An arginine near the C-terminus of Arabidopsis thaliana monothiol glutaredoxin-S6 stands out in the site our antibody Fv covers. In the starting design it forms a salt bridge with an antibody aspartate, while a threonine and a phenylalanine rest against it.

Target: MESVRSLVEDKPVVIFSKSSCCMSHSIQTLISGFGAKMTVYELDQFSNGQEIEKALVQMGCKPSVPAVFIGQQFIGGANQVMTLQVKNQLAAMLRRAGAIWV

Starting design: VH: EVQLVQSGAEVKKPGESLKISCKGSGYSFTGADIGWVRQMPGKGLEWMGDIFPEDDLITYSEKFKVQVTISADKSISTAYLQWSSLKASDTAMYYCARLGGGRSKSIPFYMDYWGQGTLVTVSS VL: DIVMTQTPLSLSVTPGQPASISCRSSQSPYLNFGDGSIHWYLQKPGQSPQLLIYKGSKRASGVPDRFSGSGSGTDFTLKISRVEAEDVGVYYCSQQGPLDITFGQGTKVEIK

In silico complex, binder last:
């Protein structure tokens, strides 16, 4: 829990991912399409990646990646992000978090 | 000490304009959102919207976004709520509140300090 | 989008007795590192609302420890272990959504 908190601190968008996760790359493409500043952590490349993944599962992320934080708030995985996009709410949320300018 | 001081009570007629104010002190005004909350007579609380004064980023409740304008003047640490044409149904108490901890402009948004309220009465 | 439903809407309590107020959200609230996005406010008669409990269970500055918040999922509870005369007023729960803030209808607490 504290490791996840430190990784998302002072960052407008954080996406936890694994190198092989196609769905995570799709979500990254969607968010970057707004011109949003985002930070991506590839958990299979972190020495404590299993600890971080366990924390994400405990927060309710199934599957554990992608896990998306906007404005330091846990939004969820791909389904939750896509729901916001379908509702035309994702861009406004990114703006409120300071991820996109103007 | 954090304080939010609102402008005084208003008695208005339908169709008139109005701009009420909320002045923040005792904290970095640009470091926290200011929200507006309506309370109709004998009713509960309704969030109307909020503003982050540093960059004038405004988020409106869907219910209120075409009814009111939220703004701020950071040079005098003041947020505003404004109607172009008041209706009798706008009769209510209006509160401003500071959102969240002063350091973070992100979630969670909880209203830690409240103004004293501005009573707006709109009647013929 | 999120609807917050409080029960009961009115509560009459003998001084010194416990009180419990429930708040149910229509959707699981967004989490902030397990702290929840549920907050509780008290509006005493003739006063502005004041923050009582934030992030589900944390007491605001100056709030006595007879107040406690708990809950998970969609069900949240505010408890007062021993109601005092100064605790009268209307209690509101609230939820932070992605682009909105939603209040419950309020629970009026009175002394018998």
């Amino acid at each position: 829990m504290e490791s996840v908190r430190s990784l998302v601190e002072d960052k407008p968008v954080v996406i936890f991912s694994k190198s092989s996760c196609c769905m995570s790359h799709s979500i990254q493409t969607l968010i970057s399409g707004f011109g949003a500043k985002m930070t991506v952590y590839e958990l299979d490349q972190f020495s404590n990646g299993q600890e971080i993944e366990k924390a994400l599962v405990q927060m309710g992320c199934k599957p554990s990646v992608p896990a998306v934080f906007i404005g330091q708030q846990f939004i969820g995985g791909a389904n939750q992000v896509m729901t916001l996009q379908v509702k035309n709410q994702l861009a406004a949320m990114l703006r409120r978090a300071g991820a996109i300018w103007v | 000490e954090v304080q939010l001081v609102q402008s005084g009570a208003e008695v208005k007629k339908p169709g008139e304009s109005l701009k009420i104010s909320c002045k923040g002190s005792g904290y970095s005004f640009t470091g926290a959102d200011i929200g507006w909350v309506r309370q109709m007579p004998g009713k509960g609380l309704e969030w109307m919207g909020d503003i982050f004064p540093e960059d004038d980023l405004i988020t409106y409740s869907e219910k209120f976004k075409v009814q009111v304008t939220i703004s701020a003047d950071k040079s005098i640490s003041t947020a505003y709520l404004q109607w172009s044409s008041l209706k009798a149904s706008d009769t209510a108490m209006y509160y401003c509140a500071r959102l969240g901890g002063g350091r973070s402009k992100s979630i969670p948004f909880y209203m830690d300090y409240w103004g004293q309220g501005t009573l707006v009465t709109v009647s013929s | 989008d999120i609807v917050m439903t409080q029960t009961p809407l009115s509560l009459s309590v003998t001084p010194g007795q416990p009180a419990s107020i429930s708040c149910r959200s229509s959707q699981s609230p967004y989490l902030n590192f397990g702290d929840g996005s549920i907050h509780w406010y008290l509006q005493k008669p003739g006063q502005s609302p004041q923050l009582l409990i934030y992030k589900g269970s944390k007491r605001a500055s100056g709030v006595p420890d007879r107040f406690s918040g708990s809950g998970s999922g969609t069900d949240f509870t505010l408890k007062i272990s021993r109601v005092e005369a100064e605790d009268v007023g209307v209690y509101y729960c609230s939820q932070q959504g992605p682009l909105d803030i939603t209040f419950g209808q309020g629970t009026k607490v009175e002394i018998k």

Every structure here, like every gain, loss or tie in binding, is computed rather than measured. Antibody residues are marked VH or VL and numbered sequentially along each chain; unmarked residues belong to the target. Each round mutates the incumbent, the best design so far.

## Round 1: VL Tyr30Leu

In which direction does VL Tyr30Leu push binding?

Prediction: Nowhere much. In CDR-L1, the tyrosine lies against the strand residues Gln73 and Ile75, while leucine reaches only Gln73. The antibody shifts and finds hydrogen bonds elsewhere, which may compensate. The starting design stays.

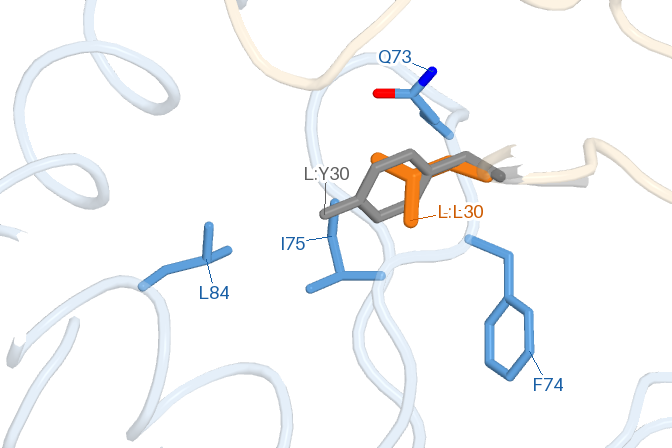
VL Tyr30Leu, with the old side chain gray, the new one orange, and target residues Gln73, Phe74, Ile75 and Leu84 blue. These views use one predicted model apiece and draw its polar contacts as dashes; the text counts only contacts that most of the models share.

## Round 2: VL Leu31Gln

Does VL Leu31Gln reduce binding?

Prediction: No, it increases it. Leucine only grazes Met59, Gln73 and Phe74. Glutamine hydrogen-bonds to the Met59 backbone and settles against Phe74, pairing with it backbone to backbone. An amide seems to suit these accessible backbone groups better than a hydrocarbon does. This becomes the incumbent.

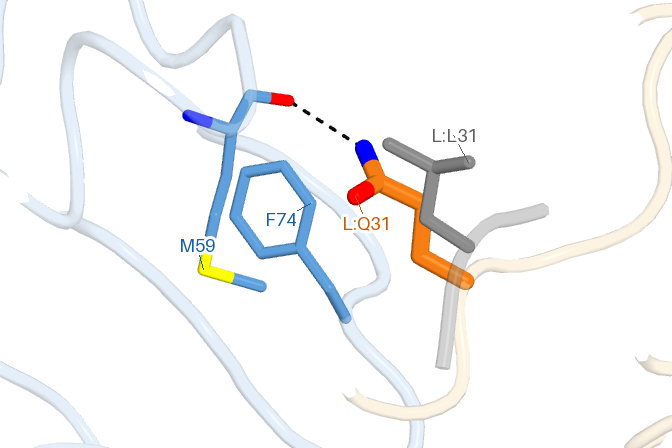
VL Leu31Gln beside Met59 and Phe74.

## Round 3: VH Leu57Thr + VH Lys105His

Is VH Leu57Thr + VH Lys105His worse at binding than the incumbent?

Prediction: No, it is about equivalent. In CDR-H2, threonine keeps leucine's contact with Arg95. In CDR-H3, histidine trades a backbone hydrogen bond to Gln72 for contact with Asp10, Lys11 and Pro12. Neither mutation is kept.

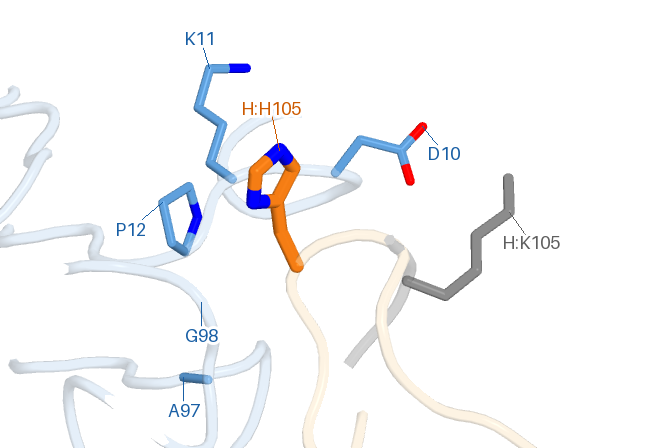
VH Lys105His near Asp10, Lys11 and Pro12, with the old binder laid onto the new pose.

## Round 4: VL Leu99Tyr + VL Ile101Tyr

VL Leu99Tyr + VL Ile101Tyr: good idea or bad idea for binding?

Prediction: Bad idea; binding drops. In CDR-L3, VL Leu99 fits against Gln89, Ala92 and Met93, and tyrosine loses Met93. VL position 101 hardly reaches Arg96 either way. Leucine may fit this helix better, though neither mutation is tested alone. Both are discarded.

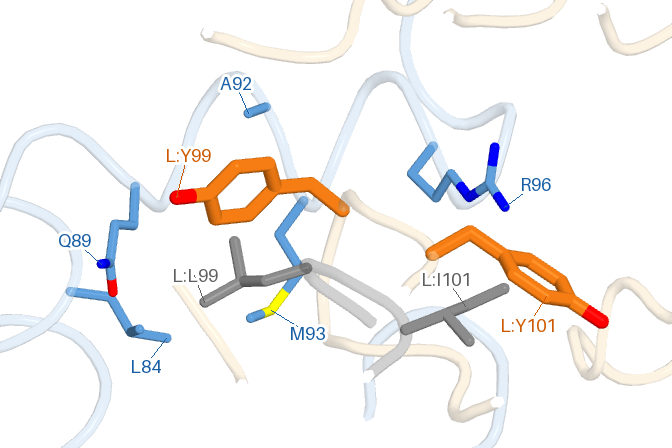
VL Leu99Tyr + VL Ile101Tyr with Gln89, Ala92, Met93 and Arg96.

## Round 5: VH Leu57Ile + VL Leu99Glu

Is VH Leu57Ile + VL Leu99Glu affinity-enhancing, affinity-reducing or neutral?

Prediction: Neutral. Isoleucine keeps Arg95 and adds Arg96. Glutamate gives up Ala92 and Met93 but hydrogen-bonds to Gln89. New polar contacts, here and elsewhere, may offset the lost packing. The incumbent stays.

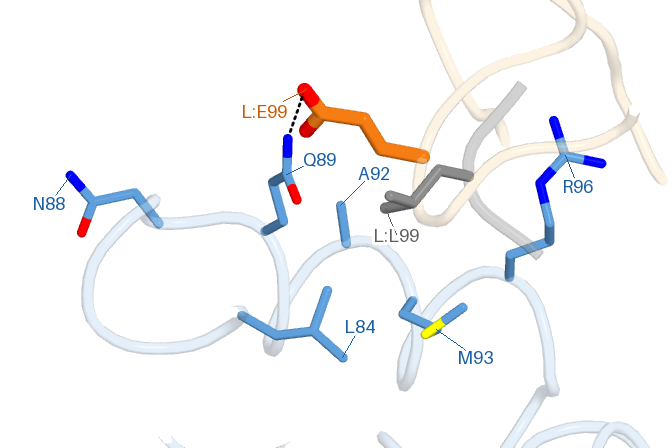
VL Leu99Glu facing Gln89, Ala92 and Met93.

## Round 6: VH Ile107Tyr + VL Gly97Leu

What does VH Ile107Tyr + VL Gly97Leu do to affinity?

Prediction: Affinity increases. The CDR-H3 isoleucine touches only Gly71. Tyrosine also reaches Ile70, Gln73, Met93, Arg96 and Ala97, spanning strands and helix. Its backbone pairs with that of Gly71, and its hydroxyl bonds to the Met93 backbone. VL position 97 goes from marginal contact to nothing lasting, so tyrosine is the likelier cause, although the two are not separated. Both carry forward.

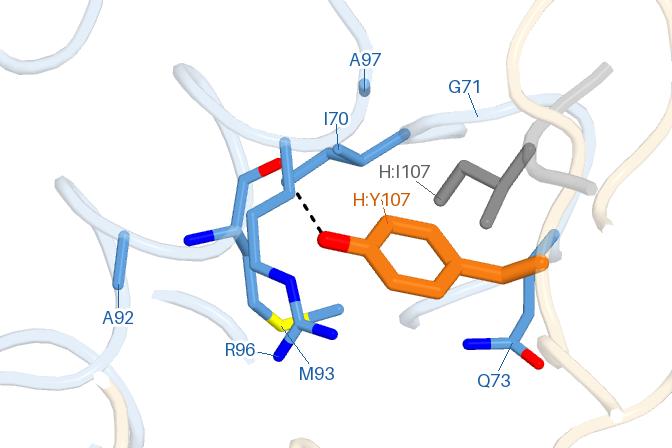
VH Ile107Tyr among Ile70, Gly71, Gln73, Met93, Arg96 and Ala97.

## Round 7: VH Phe109Tyr + VL Gly56Val

Which way does VH Phe109Tyr + VL Gly56Val push binding?

Prediction: Steeply downward. Either ring rests on Arg96, and VL position 56, in CDR-L2, makes no lasting target contact before or after. These local contacts don't explain the drop, but the antibody shifts and VH Tyr107 loses Ile70. The pair is dropped.

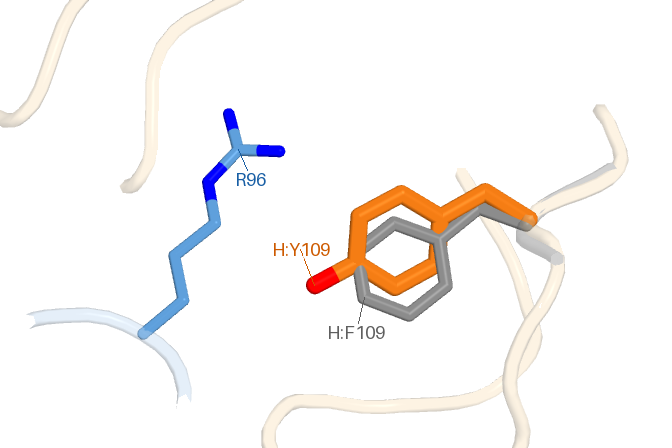
VH Phe109Tyr beside Arg96, with the old binder laid onto the new pose.

## Round 8: VH Asp33Glu

Does VH Asp33Glu weaken binding?

Prediction: No, binding holds. Either acid forms a salt bridge from CDR-H1 to Arg96. The longer glutamate also leans on that arginine, but VH Leu57 and VH Lys105 let go of it, apparently an even trade. Aspartate stays.

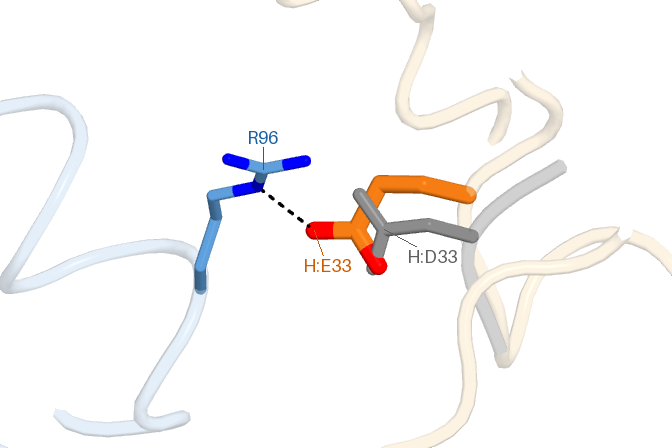
VH Asp33Glu next to Arg96.

## Round 9: VH Tyr107Phe + VL Phe33Leu

Does VH Tyr107Phe + VL Phe33Leu bind worse than the incumbent?

Prediction: No, about equally. Phenylalanine preserves the tyrosine's packing but cannot hydrogen-bond to Met93. In CDR-L1, leucine retains Arg5, Val8, Met59 and Phe69 while losing Met1 and Val4. New contacts elsewhere may make up the difference. Neither mutation is adopted.

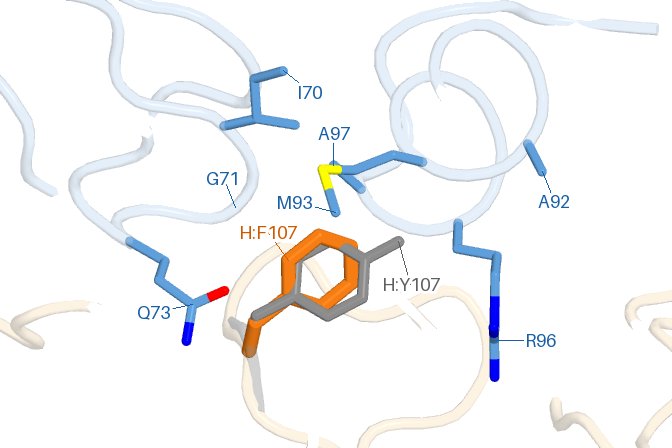
VH Tyr107Phe among Ile70, Gly71, Met93 and Arg96.

## Round 10: VH Ser104Arg + VH Ser106Gly

Is VH Ser104Arg + VH Ser106Gly a good or bad idea for binding?

Prediction: Good idea; affinity rises slightly. Both serines only skim the target, as does the new glycine. The arginine hydrogen-bonds to Gln72 through its own backbone. Nearby, VH Arg103 gains bonds to the backbones of Arg95 and Arg96, while VH Lys105 loses Arg96 and Ala97. The benefit may come from CDR-H3 resettling. Both mutations join the incumbent.

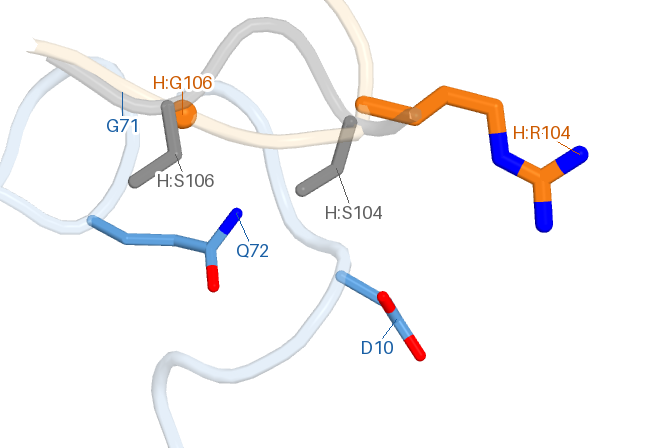
VH Ser104Arg + VH Ser106Gly near Asp10, Gly71 and Gln72.

## Round 11: VH Tyr107Phe + VL Phe33Leu

On this new incumbent, does VH Tyr107Phe + VL Phe33Leu count as affinity-enhancing, affinity-reducing or neutral?

Prediction: Neutral. Once more the VH ring keeps its packing and loses the Met93 hydrogen bond. The smaller VL side chain now gives up Val4 and Met59. The contacts don't show why these losses are tolerated. The incumbent stands.

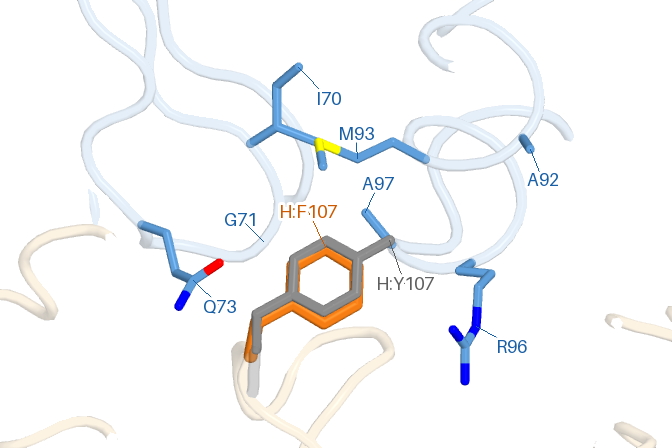
VH Tyr107Phe with Gly71, Gln73, Met93 and Ala97.

## Round 12: VL Tyr30Leu

How does VL Tyr30Leu affect the current incumbent's affinity?

Prediction: Affinity falls sharply. Tyrosine now covers Gln73, Phe74, Ile75 and Met93, and leucine keeps only Gln73. This mutation was neutral in round 1, plausibly because the ring had less to lose then. A substitution tolerated early can become costly once its surroundings change. Tyrosine stays.

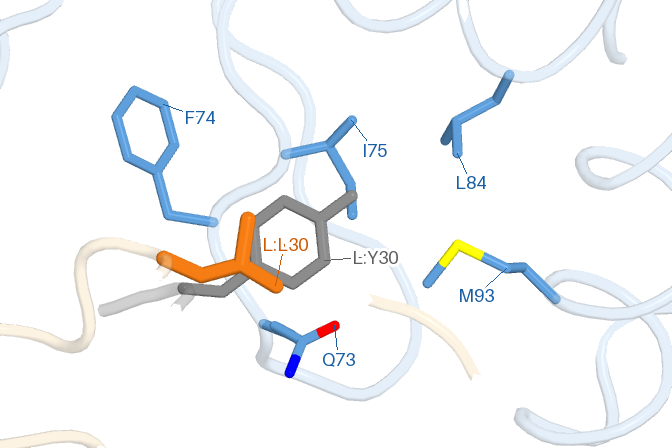
VL Tyr30Leu against Gln73, Phe74, Ile75 and Met93.

## Round 13: VH Arg103Trp + VL Tyr30Trp

In which direction does VH Arg103Trp + VL Tyr30Trp move binding?

Prediction: Downward. The VH arginine bonds to the backbones of Arg95 and Arg96, whereas tryptophan finds no stable contact. VH Arg104 takes over those partners but releases Gln72. The VL tryptophan keeps Gln73, Ile75 and Met93 but misses Phe74. Either mutation could be responsible, and neither is kept.

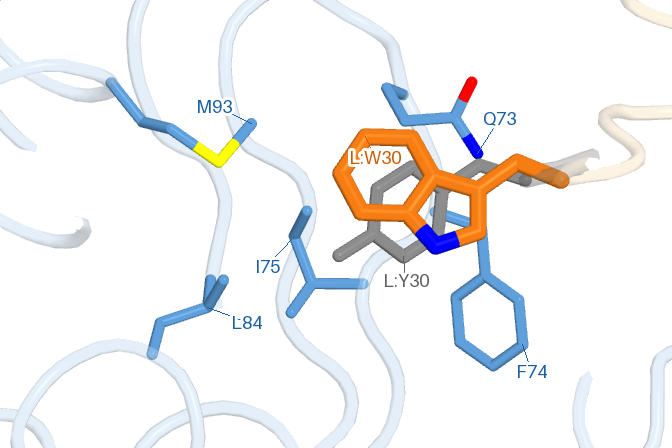
VL Tyr30Trp beside Gln73, Phe74, Ile75 and Met93.

## Round 14: VH Tyr107Phe

Does VH Tyr107Phe alone reduce binding?

Prediction: Yes, it does. The ring's packing survives, but the Met93 hydrogen bond goes, and VH Thr59 loses its hold on Arg96. The hydroxyl appears useful here, though the ties in rounds 9 and 11 suggest that its value depends on context or that VL Phe33Leu somehow compensates. The incumbent remains.

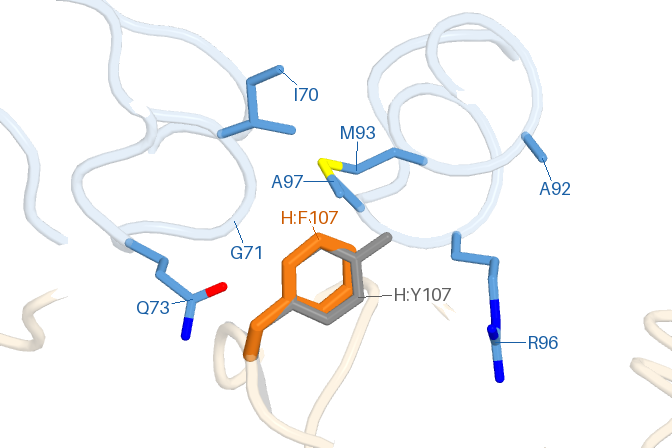
VH Tyr107Phe near Ile70, Gln73, Met93 and Arg96.

## Round 15: VH Phe109Tyr + VL Gly36Met

Is VH Phe109Tyr + VL Gly36Met a weaker binder than the incumbent?

Prediction: Yes, it is weaker. The ring still meets Arg96, and neither residue at VL position 36 steadily touches the target. As in round 7, VH Tyr107 loses Ile70. That casts suspicion on VH Phe109Tyr, but both rounds also replace a glycine, which could strain a loop. Both mutations are set aside.

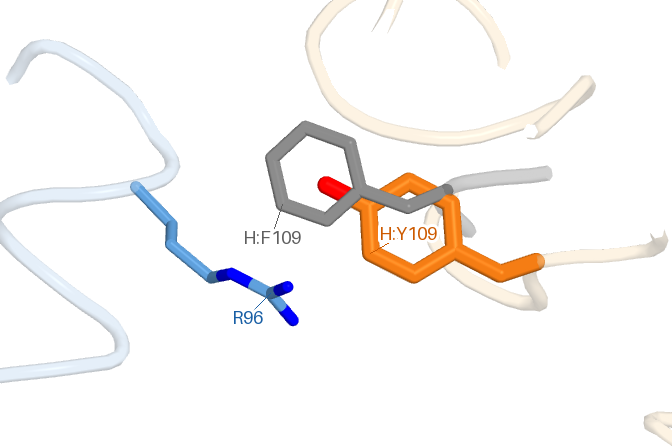
VH Phe109Tyr alongside Arg96.

## Round 16: VH Gly106Lys + VL Tyr30Leu

VH Gly106Lys + VL Tyr30Leu: good or bad for binding?

Prediction: Bad; binding drops a long way. Lysine hydrogen-bonds to Gln72 and the Gly71 backbone, where glycine made only glancing contact. Leucine, however, keeps just Ile75 from the tyrosine's broad patch. Round 12 suggests that losing this ring is enough to explain the fall. Neither mutation is kept.

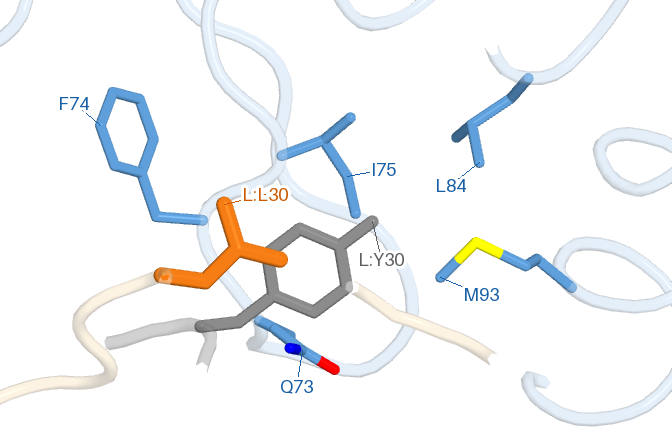
VL Tyr30Leu with Gln73, Phe74, Ile75 and Met93.

## What this target wants

The best design is the incumbent from round 10, carrying VH Ser104Arg + VH Ser106Gly + VH Ile107Tyr + VL Leu31Gln + VL Gly97Leu. It is predicted to bind far better than the start, with moderate confidence in the modelled interface.

Final design: VH: EVQLVQSGAEVKKPGESLKISCKGSGYSFTGADIGWVRQMPGKGLEWMGDIFPEDDLITYSEKFKVQVTISADKSISTAYLQWSSLKASDTAMYYCARLGGGRRKGYPFYMDYWGQGTLVTVSS VL: DIVMTQTPLSLSVTPGQPASISCRSSQSPYQNFGDGSIHWYLQKPGQSPQLLIYKGSKRASGVPDRFSGSGSGTDFTLKISRVEAEDVGVYYCSQQLPLDITFGQGTKVEIK

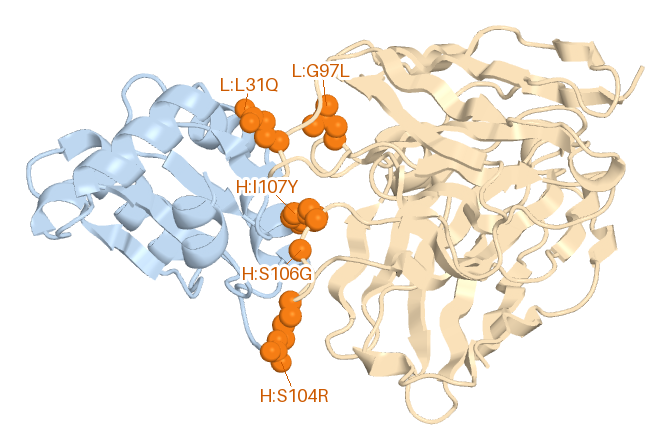
The final complex, with the target pale blue, the binder pale orange, and side chains that differ from the start as orange spheres.

The predictions favor two broadly packed tyrosines: VH Tyr107 between Ile70 and Met93, and VL Tyr30 across the strand from Gln73 to Ile75. They also favor polar side chains that reach the target's backbone, namely VL Gln31 and, less certainly, VH Arg103.

Around Arg96, the model places an acid at VH Asp50, a hydrogen-bonding partner at VH Thr59 and a ring at VH Phe109. VL Phe33 and VL Leu99 add hydrophobic contact with the helices, although leucine and glutamate, respectively, are tolerated there in paired mutations.

In this finished interface, the predictions argue against shrinking VL Tyr30 to leucine or removing the VH Tyr107 hydroxyl on its own. More tentatively, since the evidence comes from pairs, they disfavor tyrosine at VH 109 or VL 99 and tryptophan at VH 103 or VL 30.